# Redesigning a nanobody against a RelE/ParE family toxin

A glutamate projects from a helix of the target, a type II toxin-antitoxin system RelE/ParE family toxin, and meets three serines of a 122-residue nanobody. All structures and binding outcomes here are computed predictions, and none has been measured in an experiment.

Target sequence: MPQAWTAVYHSDVFNDLQTIGKINAARVLKVIESSLIPDPLTGGVSAGPALPGCYLFKIDDYHILYQLDVNHAEVYVLAIRQETGLSGCGSQKAKTHREVGQ

Starting nanobody: DVQLVESGGGLVQPGGSLRLSCAASGFTFSRYDMGWFRQAPGKEREFIGAISRSGLSKFYAVSEKGRFTISRDNSKNTLYLQMNSLRPEDTAVYYCAAGYDEGFLISWFDYWGQGTLVTVSS

Backbone model:
């Protein structure tokens, strides 16, 4: 059964998007729509036993943590995190100022 | 000239439902992310939710999760807000807004409607 899936973003993701910056955030959101949403049942891998029921999808240096609601055909995005490796700058706890649409 | 016109507001009893519509003209609707906001008397404008130009991505304010559903029909140039389980605290003027920017979904909202009044009261 092919369903039209949608992504629904947890409000905490707004802070994640501000942390990675407007340009990178827009690109990541577009790739989620083009690459994850068309077939979310096969798009990612399990996030492991510490996060049961969660999946990871990788876009460049970014990991998308999400859950699936098959009954409503929704990809519930919980977090978007950058792996910064050696730089040490990747904490999303720096600011929460931005509202949606600003 | 860009126009956004909300409709569907009115008086409803607590626990009831309403569907708001926002009819858009004067621009290519499918190129714009859309949002719903509301403003109660004496309060600051409050974000309700947003939907991407494709309709595939949605954000909601935490306080409204599960009761409100945002959707759009790009073939009809119309944005919708389905509101269920309404409470007196939902009484406000509801506004639709449109934003076009390279920022995709997280951009500024440039255009605003005039609003439609929703009153939730016995």
């Amino acid at each position: 059964m092919p369903q039209a899936w949608t992504a629904v973003y947890h409000s905490d993701v707004f802070n994640d998007l501000q942390t990675i910056g407007k340009i990178n955030a827009a690109r990541v959101l577009k790739v989620i729509e083009s690459s994850l949403i068309p077939d979310p049942l096969t798009g990612g891998v399990s996030a492991g036993p510490a996060l049961p029921g969660c999946y990871l999808f990788k876009i460049d240096d970014y990991h998308i943590l999400y859950q699936l609601d098959v009954n409503h055909a929704e990809v519930y995005v919980l977090a978007i995190r950058q792996e910064t490796g050696l730089s040490g700058c990747g904490s999303q706890k720096a600011k929460t100022h931005r509202e949606v649409g600003q | 000239d860009v126009q956004l016109v909300e409709s569907g507001g009115g008086l409803v009893q607590p626990g009831g439902s309403l569907r708001l519509s926002c009819a858009a003209s004067g621009f290519t609707f499918s190129r714009y992310d859309m949002g719903w906001f509301r403003q109660a008397p004496g309060k600051e404008r409050e974000f309700i939710g947003a939907i991407s130009r494709s309709g595939l991505s949605k954000f909601y304010a935490v306080s409204e999760k599960g009761r409100f559903t945002i959707s759009r029909d790009n073939s009809k140039n119309t944005l919708y807000l389905q509101m269920n389980s309404l409470r007196p605290e939902d009484t406000a003027v509801y506004y639709c807004a449109a934003g076009y920017d390279e920022g995709f979904l997280i951009s500024w909202f440039d255009y605003w409607g005039q609003g439609t009044l929703v009153t939730v009261s016995s």

Numbering is sequential along each chain, with no antibody scheme. The glutamate is target Glu33, hydrogen bonded to Ser52, Ser54 and Ser57 in the binder's second binding loop, CDR2. The backbone of binder Leu56 and Lys58 pairs with a target strand at Ala7 and Tyr9, while binder Phe59 rests against target Tyr9, Phe14 and Leu17. In CDR3, Asp101 forms a salt bridge with target Lys22, and Phe104 touches target Leu29.

Each step makes one mutation in the template, meaning the best nanobody so far.

## Step 1: Isoleucine in place of Ala50

Does the Ile50 variant bind at least as well as the template?

Prediction: No, it falls short. Neither residue makes a lasting target contact from this CDR2 position, so the contacts do not explain the loss.

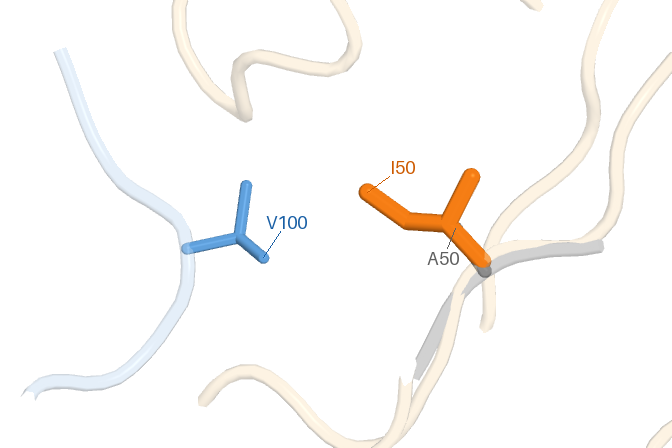
Isoleucine in place of Ala50 near target Val100, with the old side chain gray, the new one orange and the target blue. Here and below, any dashes link polar atoms that lie close in one sampled model; only those that persist from model to model count as bonds in the text.

## Step 2: Methionine in place of Ser57

Is methionine at position 57 an improvement or a regression?

Prediction: A large regression. Binder Ser57 lies against target Tyr9 and hydrogen bonds to target Glu33, whereas the methionine variant cannot be placed reliably on the toxin. Losing the hydroxyl, adding bulk, or both may be responsible.

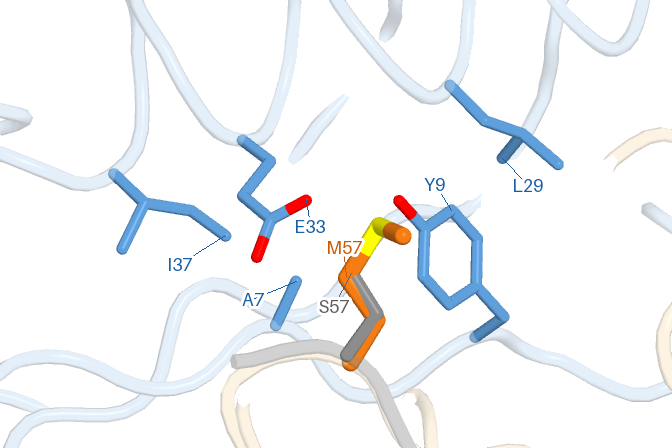
Methionine in place of Ser57, with target Ala7, Tyr9, Leu29, Glu33 and Ile37.

## Step 3: Glycine in place of Ser107

Glycine at position 107: keep or toss?

Prediction: Either, as binding is about the same. The nanobody shifts on the target, but this CDR3 position has no stable contact before or after. The template stays as it is when a mutation only ties.

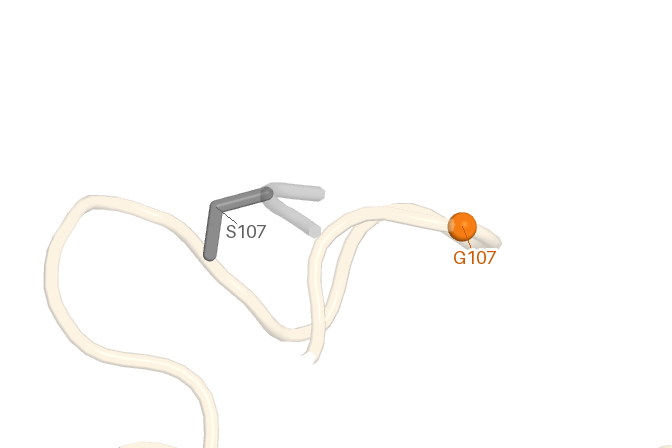
Glycine in place of Ser107, with the old binder overlaid on the new pose and no target residue close enough to draw.

## Step 4: Aspartate in place of Trp108

Does the Asp108 variant clear the bar set by the template?

Prediction: Yes, and surpasses it. Trp108 in CDR3 only grazes target Lys22, and the aspartate holds no steady contact. The nanobody repositions: its Phe104 gains target Tyr9, its Leu105 gains target Leu17, and its Phe59 trades target Leu17 for Ser11.

The benefit may come from this repacking, or from a negative charge in the neighborhood of the lysine. Asp108 joins the template.

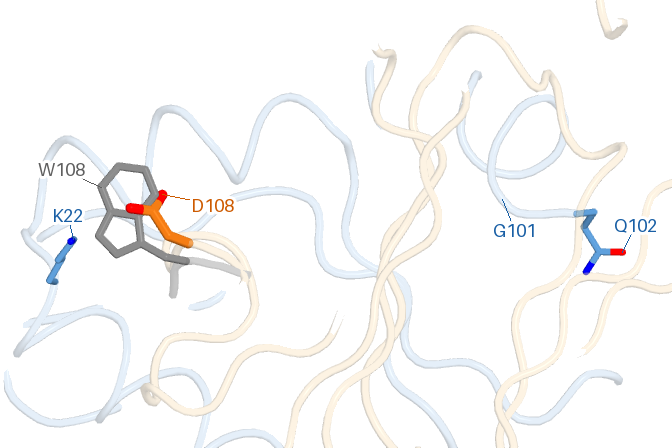
Aspartate in place of Trp108, with target Lys22, Gly101 and Gln102.

## Step 5: Leucine in place of Ser57

Does leucine at position 57 move binding forward or back?

Prediction: Far back. The serine touches target Tyr9 and bonds to target Glu33, and with leucine no trustworthy binding arrangement emerges. Like methionine, leucine brings nonpolar bulk toward a carboxylate that probably needs a hydrogen bond donor.

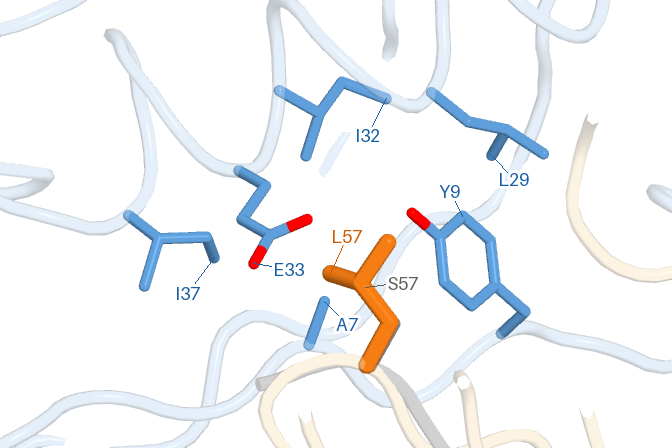
Leucine in place of Ser57, with target Ala7, Tyr9, Leu29, Ile32, Glu33 and Ile37.

## Step 6: Aspartate in place of Arg53

Is aspartate at position 53 one to keep or to discard?

Prediction: Either, since binding hardly changes. Arg53 in CDR2 has no regular target partner. The aspartate forms a salt bridge with target Lys30 but sits near the like charge of target Glu33. Meanwhile, binder Glu102 loses its own bridge to that lysine, and binder Ile106 leaves target Leu17. The gain and the costs plausibly cancel, and Arg53 stays.

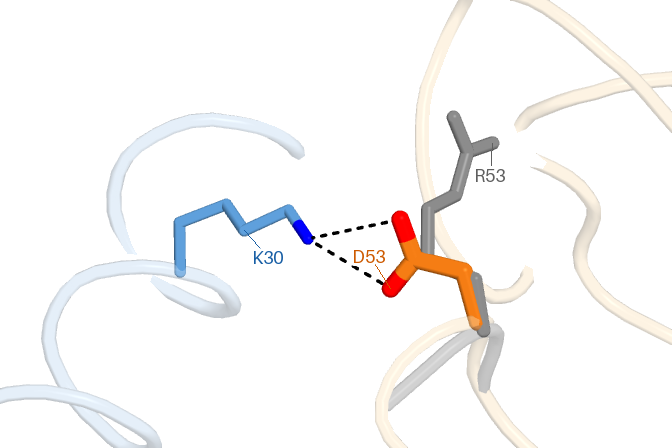
Aspartate in place of Arg53, with target Lys30.

## Step 7: Aspartate in place of Ser52

Does the Asp52 variant measure up to the template?

Prediction: No, it falls far short. Binder Ser52 hydrogen bonds to target Glu33, while the variant's position on the toxin is uncertain. Aspartate replaces a donor with a negative charge, which likely repels the glutamate.

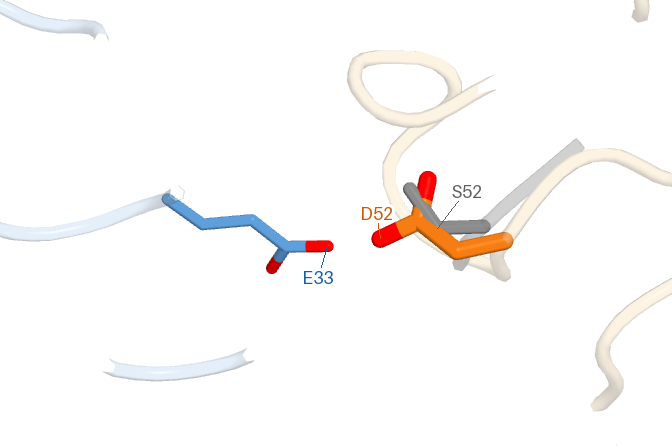
Aspartate in place of Ser52, with target Glu33.

## Step 8: Aspartate in place of Arg31

For binding, is aspartate at position 31 a gain or a loss?

Prediction: Neither; it performs on par. This CDR1 position makes no sustained target contact with either side chain, which may be why reversing its charge matters so little. Arg31 remains.

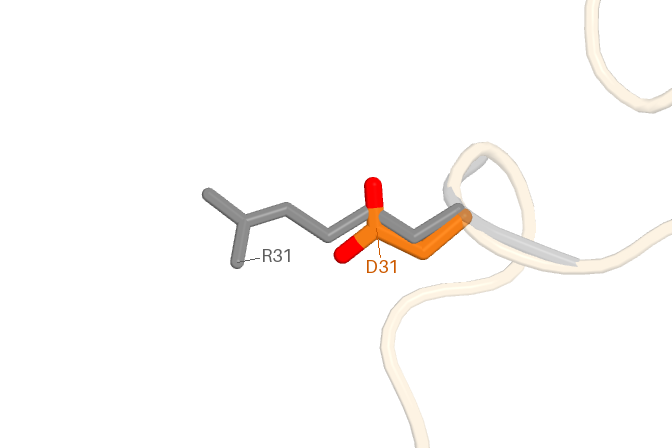
Aspartate in place of Arg31, with no target residue near enough to show.

## Step 9: Arginine in place of Lys58

Arginine at position 58: take it or leave it?

Prediction: Either, with binding essentially unaffected. Both residues make backbone hydrogen bonds to target Ala7 and Tyr9, a pairing that does not use the side chain. Arginine adds a salt bridge to target Glu74 without evident benefit, perhaps because water competes well for surface charges. The template retains Lys58.

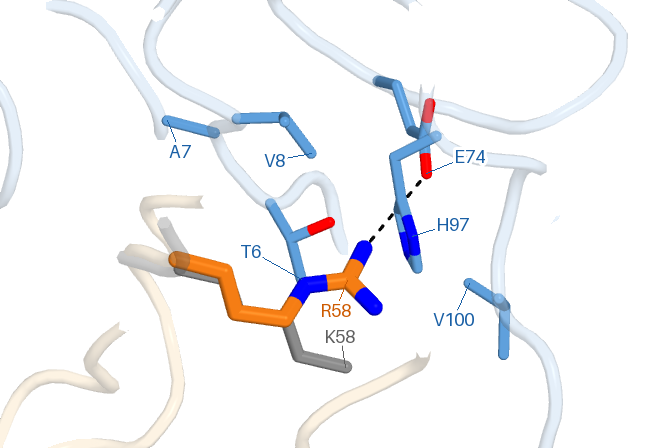
Arginine in place of Lys58, with target residues including Thr6, Ala7, Val8 and Glu74.

## Step 10: Glycine in place of Leu105

Is the Gly105 variant at least the template's equal?

Prediction: Yes, it matches it. Leu105 in CDR3 nestles against target Tyr9, Phe14 and Leu17, and glycine gives up all three. Binder Ile106 also leaves target Lys22. Other contacts may compensate, as binder Ser57 bonds to target Tyr9, binder Glu102 meets target Ala26, and binder Phe104 reaches target Leu29. Leu105 stays.

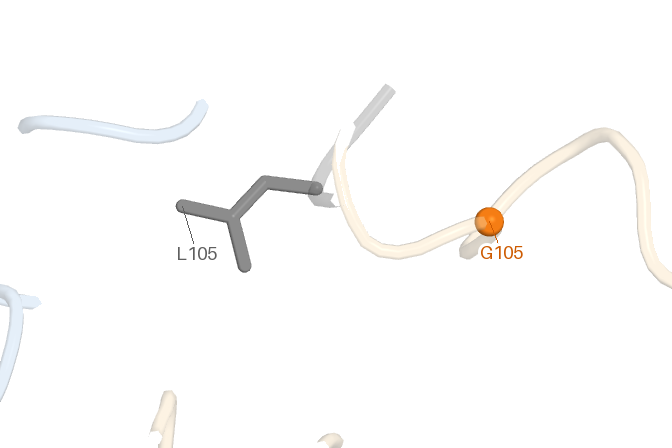
Glycine in place of Leu105, with the old binder superimposed on the new pose and no target residue within drawing range.

## Step 11: Isoleucine in place of Phe59

Does isoleucine at position 59 help or hurt?

Prediction: Neither; the two are level. Binder Phe59 contacts target Tyr9, Ser11 and Phe14, and isoleucine holds on to the two aromatic partners. The salt bridge from binder Glu102 to target Lys30 is lost. A hydrophobic side chain without a ring seems adequate here, though the template keeps Phe59.

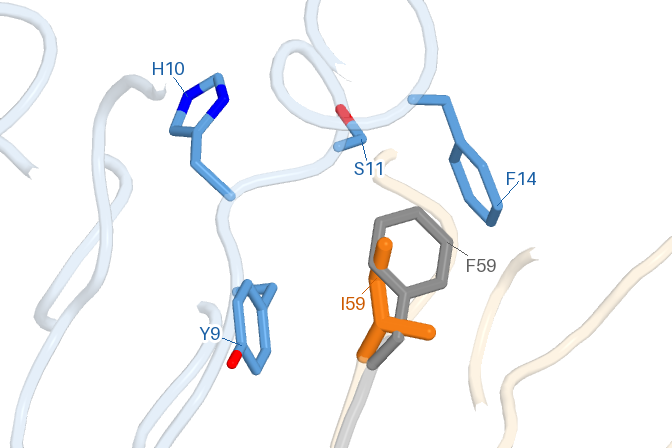
Isoleucine in place of Phe59, with target Tyr9, His10, Ser11 and Phe14.

## Step 12: Phenylalanine in place of Leu105

Phenylalanine at position 105: keep or toss?

Prediction: Either, as binding stays about level. Where leucine meets target Tyr9, Phe14 and Leu17, the ring only brushes Phe14. The pose moves, and binder Ser57 gains a hydrogen bond to target Tyr9. Binder Phe59, Phe104 and Ile106 lose target Ser11, Tyr9 and Leu17, respectively. The larger side chain brings no extra packing and is not carried forward.

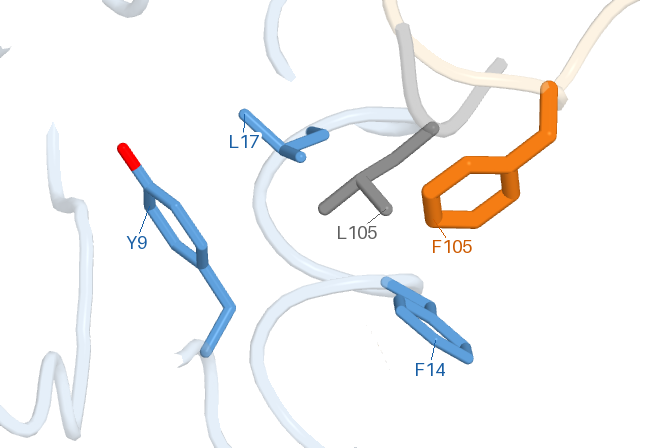
Phenylalanine in place of Leu105, with target Tyr9, Phe14 and Leu17.

## Step 13: Tyrosine in place of Leu105

Can the Tyr105 variant hold its own against the template?

Prediction: Yes, it draws even. Tyrosine maintains none of leucine's three contacts, and binder Phe59, Phe104 and Ile106 lose the same partners as in the previous step. A new salt bridge from binder Asp108 to target Lys22 may offset this. The template is unchanged.

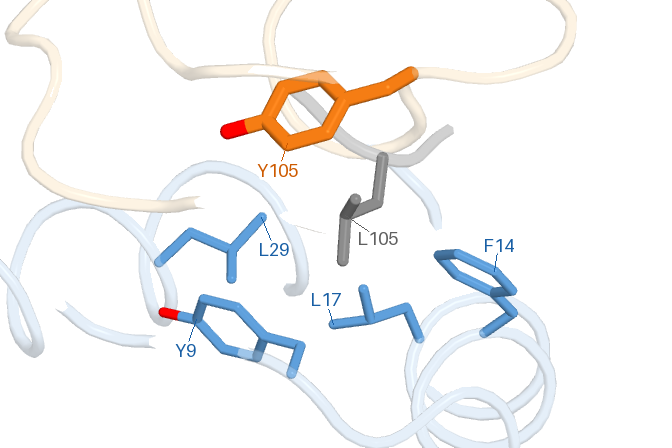
Tyrosine in place of Leu105, with target Tyr9, Phe14, Leu17 and Leu29.

## Step 14: Asparagine in place of Leu105

Is asparagine at position 105 an advance or a setback?

Prediction: Neither; it is comparable. Leucine's packing disappears, the nanobody shifts, and the same three neighboring contacts go. In exchange, binder Ser57 bonds to target Tyr9, binder Phe59 reaches target Leu17, and binder Ile106 meets target Phe14.

Leu105 stays, but ties with four different replacements suggest that the interface can rearrange to do without it.

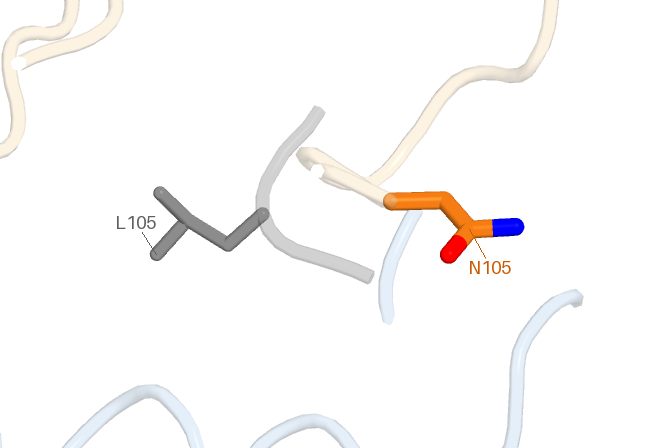
Asparagine in place of Leu105, with the old binder overlaid on the new pose and no target residue close enough to show.

## Step 15: Valine in place of Ser57

Should valine at position 57 be kept or dropped?

Prediction: Dropped; binding worsens sharply. Serine's contacts with target Tyr9 and Glu33 give way to a complex with no dependable geometry. Valine is smaller than methionine or leucine, which points to the missing hydroxyl as the shared problem. All three are bigger than serine, however, so crowding remains possible.

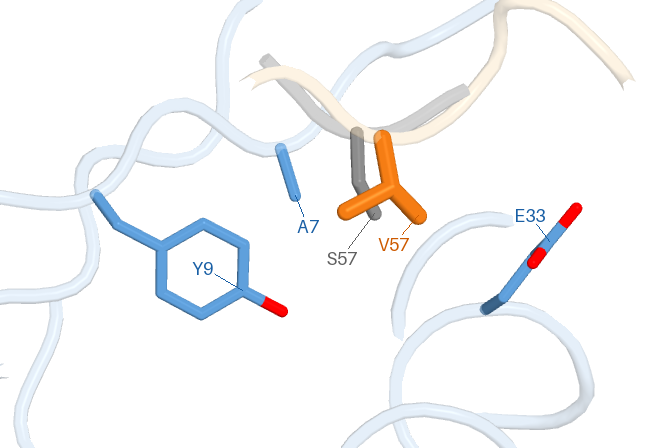
Valine in place of Ser57, with target Ala7, Tyr9 and Glu33.

## Step 16: Isoleucine in place of Glu102

Does the Ile102 variant reach the template's standard?

Prediction: Yes, and exceeds it. Glu102 in CDR3 lies against target Lys30 in a salt bridge, whereas isoleucine settles on target Leu29. As the pose adjusts, binder Ser57 bonds to target Tyr9, binder Phe59 trades target Ser11 for Leu17, and binder Phe104 trades target Tyr9 for Phe14. Binder Leu105 releases target Leu17.

Covering this nonpolar surface may be worth more than the lost charge pair. Ile102 joins Asp108 in the template.

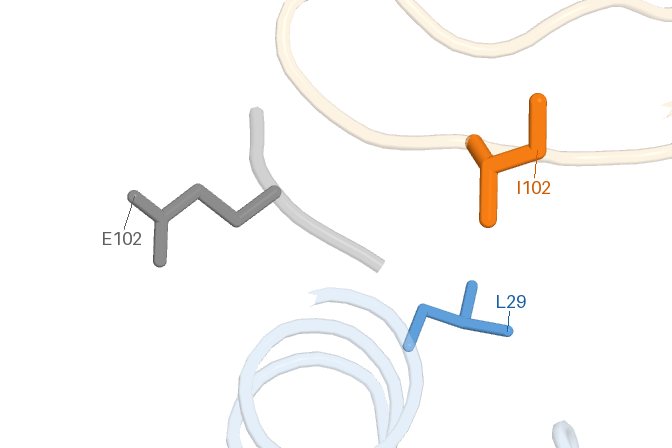
Isoleucine in place of Glu102 near target Leu29, with the old binder superimposed on the new pose.

## Step 17: Arginine in place of Asp108

Is arginine at position 108 an improvement or a regression?

Prediction: A large regression. In the current template, Asp108 forms a salt bridge with target Lys22, while arginine finds no lasting partner. Binder Asp101 takes over the bridge, binder Phe104 moves from target Phe14 to Gly21 and Lys22, and binder Ile102 loses target Leu29.

A positive charge near the lysine probably unsettles the loop. That reading also fits negative aspartate outperforming neutral tryptophan, and Asp108 stays.

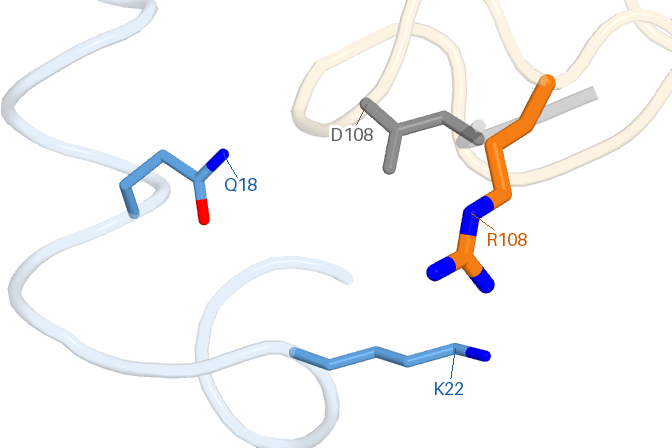
Arginine in place of Asp108, with target Gln18 and Lys22.

## Step 18: Glutamate in place of Asp101

Glutamate at position 101: adopt or discard?

Prediction: Either, because binding is much the same. Binder Asp101 only skims target Lys22 and Ala26, and glutamate skims just the lysine. Preserving the charge at such a marginal contact presumably changes little. Asp101 remains.

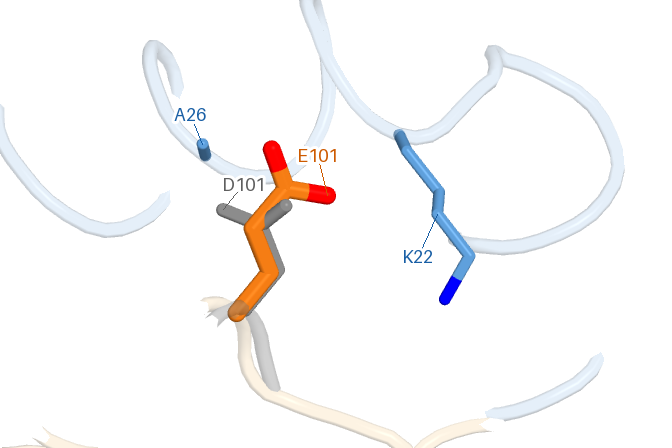
Glutamate in place of Asp101, with target Lys22 and Ala26.

## Step 19: Aspartate in place of Ser52, alongside Ile102

With Ile102 present, is the Asp52 variant at least as good as the template?

Prediction: No, it misses by a wide margin. Binder Ser52 still hydrogen bonds to target Glu33, and aspartate again leaves the nanobody without a credible placement. The repacked CDR3 apparently cannot make up for two acids facing each other, and Ser52 stays.

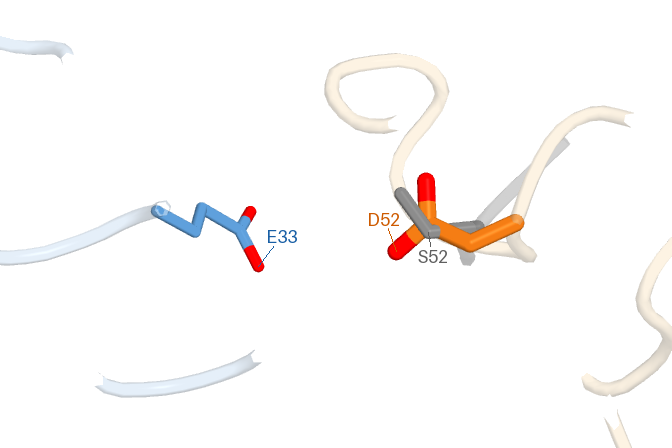
Aspartate in place of Ser52, beside target Glu33.

## Which design comes out best?

The best design carries aspartate in place of Trp108 and isoleucine in place of Glu102. It is predicted to bind far better than the starting nanobody, and its interface is modelled with confidence.

Final nanobody: DVQLVESGGGLVQPGGSLRLSCAASGFTFSRYDMGWFRQAPGKEREFIGAISRSGLSKFYAVSEKGRFTISRDNSKNTLYLQMNSLRPEDTAVYYCAAGYDIGFLISDFDYWGQGTLVTVSS

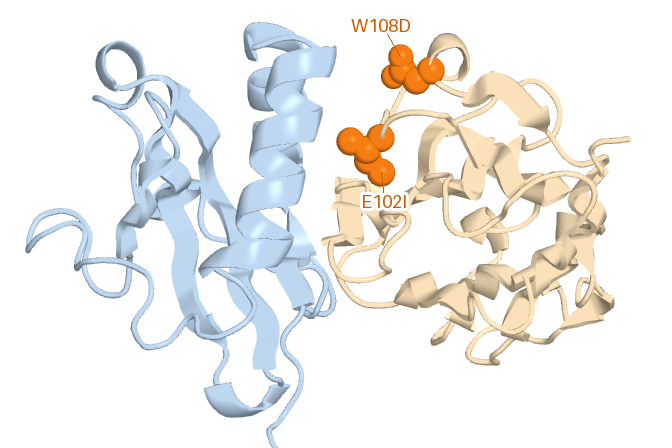
The whole final complex, with the target pale blue, the binder pale orange, and the mutated side chains Ile102 and Asp108 as orange spheres.

## What does this target want from a binder?

The predictions favor small hydrogen bond donors around target Glu33, supplied by binder Ser52, Ser54 and Ser57, although Ser54 is untested. Beside them, the backbone of binder Leu56 and Lys58 pairs with target Ala7 and Tyr9, and binder Tyr60 rests on target Val8.

They also favor hydrophobic cover for target Tyr9, Phe14, Leu17 and Leu29, provided by binder Phe47, Phe59, Ile102 and Phe104. Isoleucine does about as well as phenylalanine at binder position 59, and better than glutamate at 102. Near target Lys22, the preferred choice is an acidic side chain at binder position 108. Binder position 105 tolerates varied chemistry, and new salt bridges from 53 or 58 bring no predicted gain.

The binder changes to avoid are aspartate at 52, larger nonpolar residues at 57 and arginine at 108, each with a large predicted cost. Isoleucine at 50 is also disfavored, though less severely.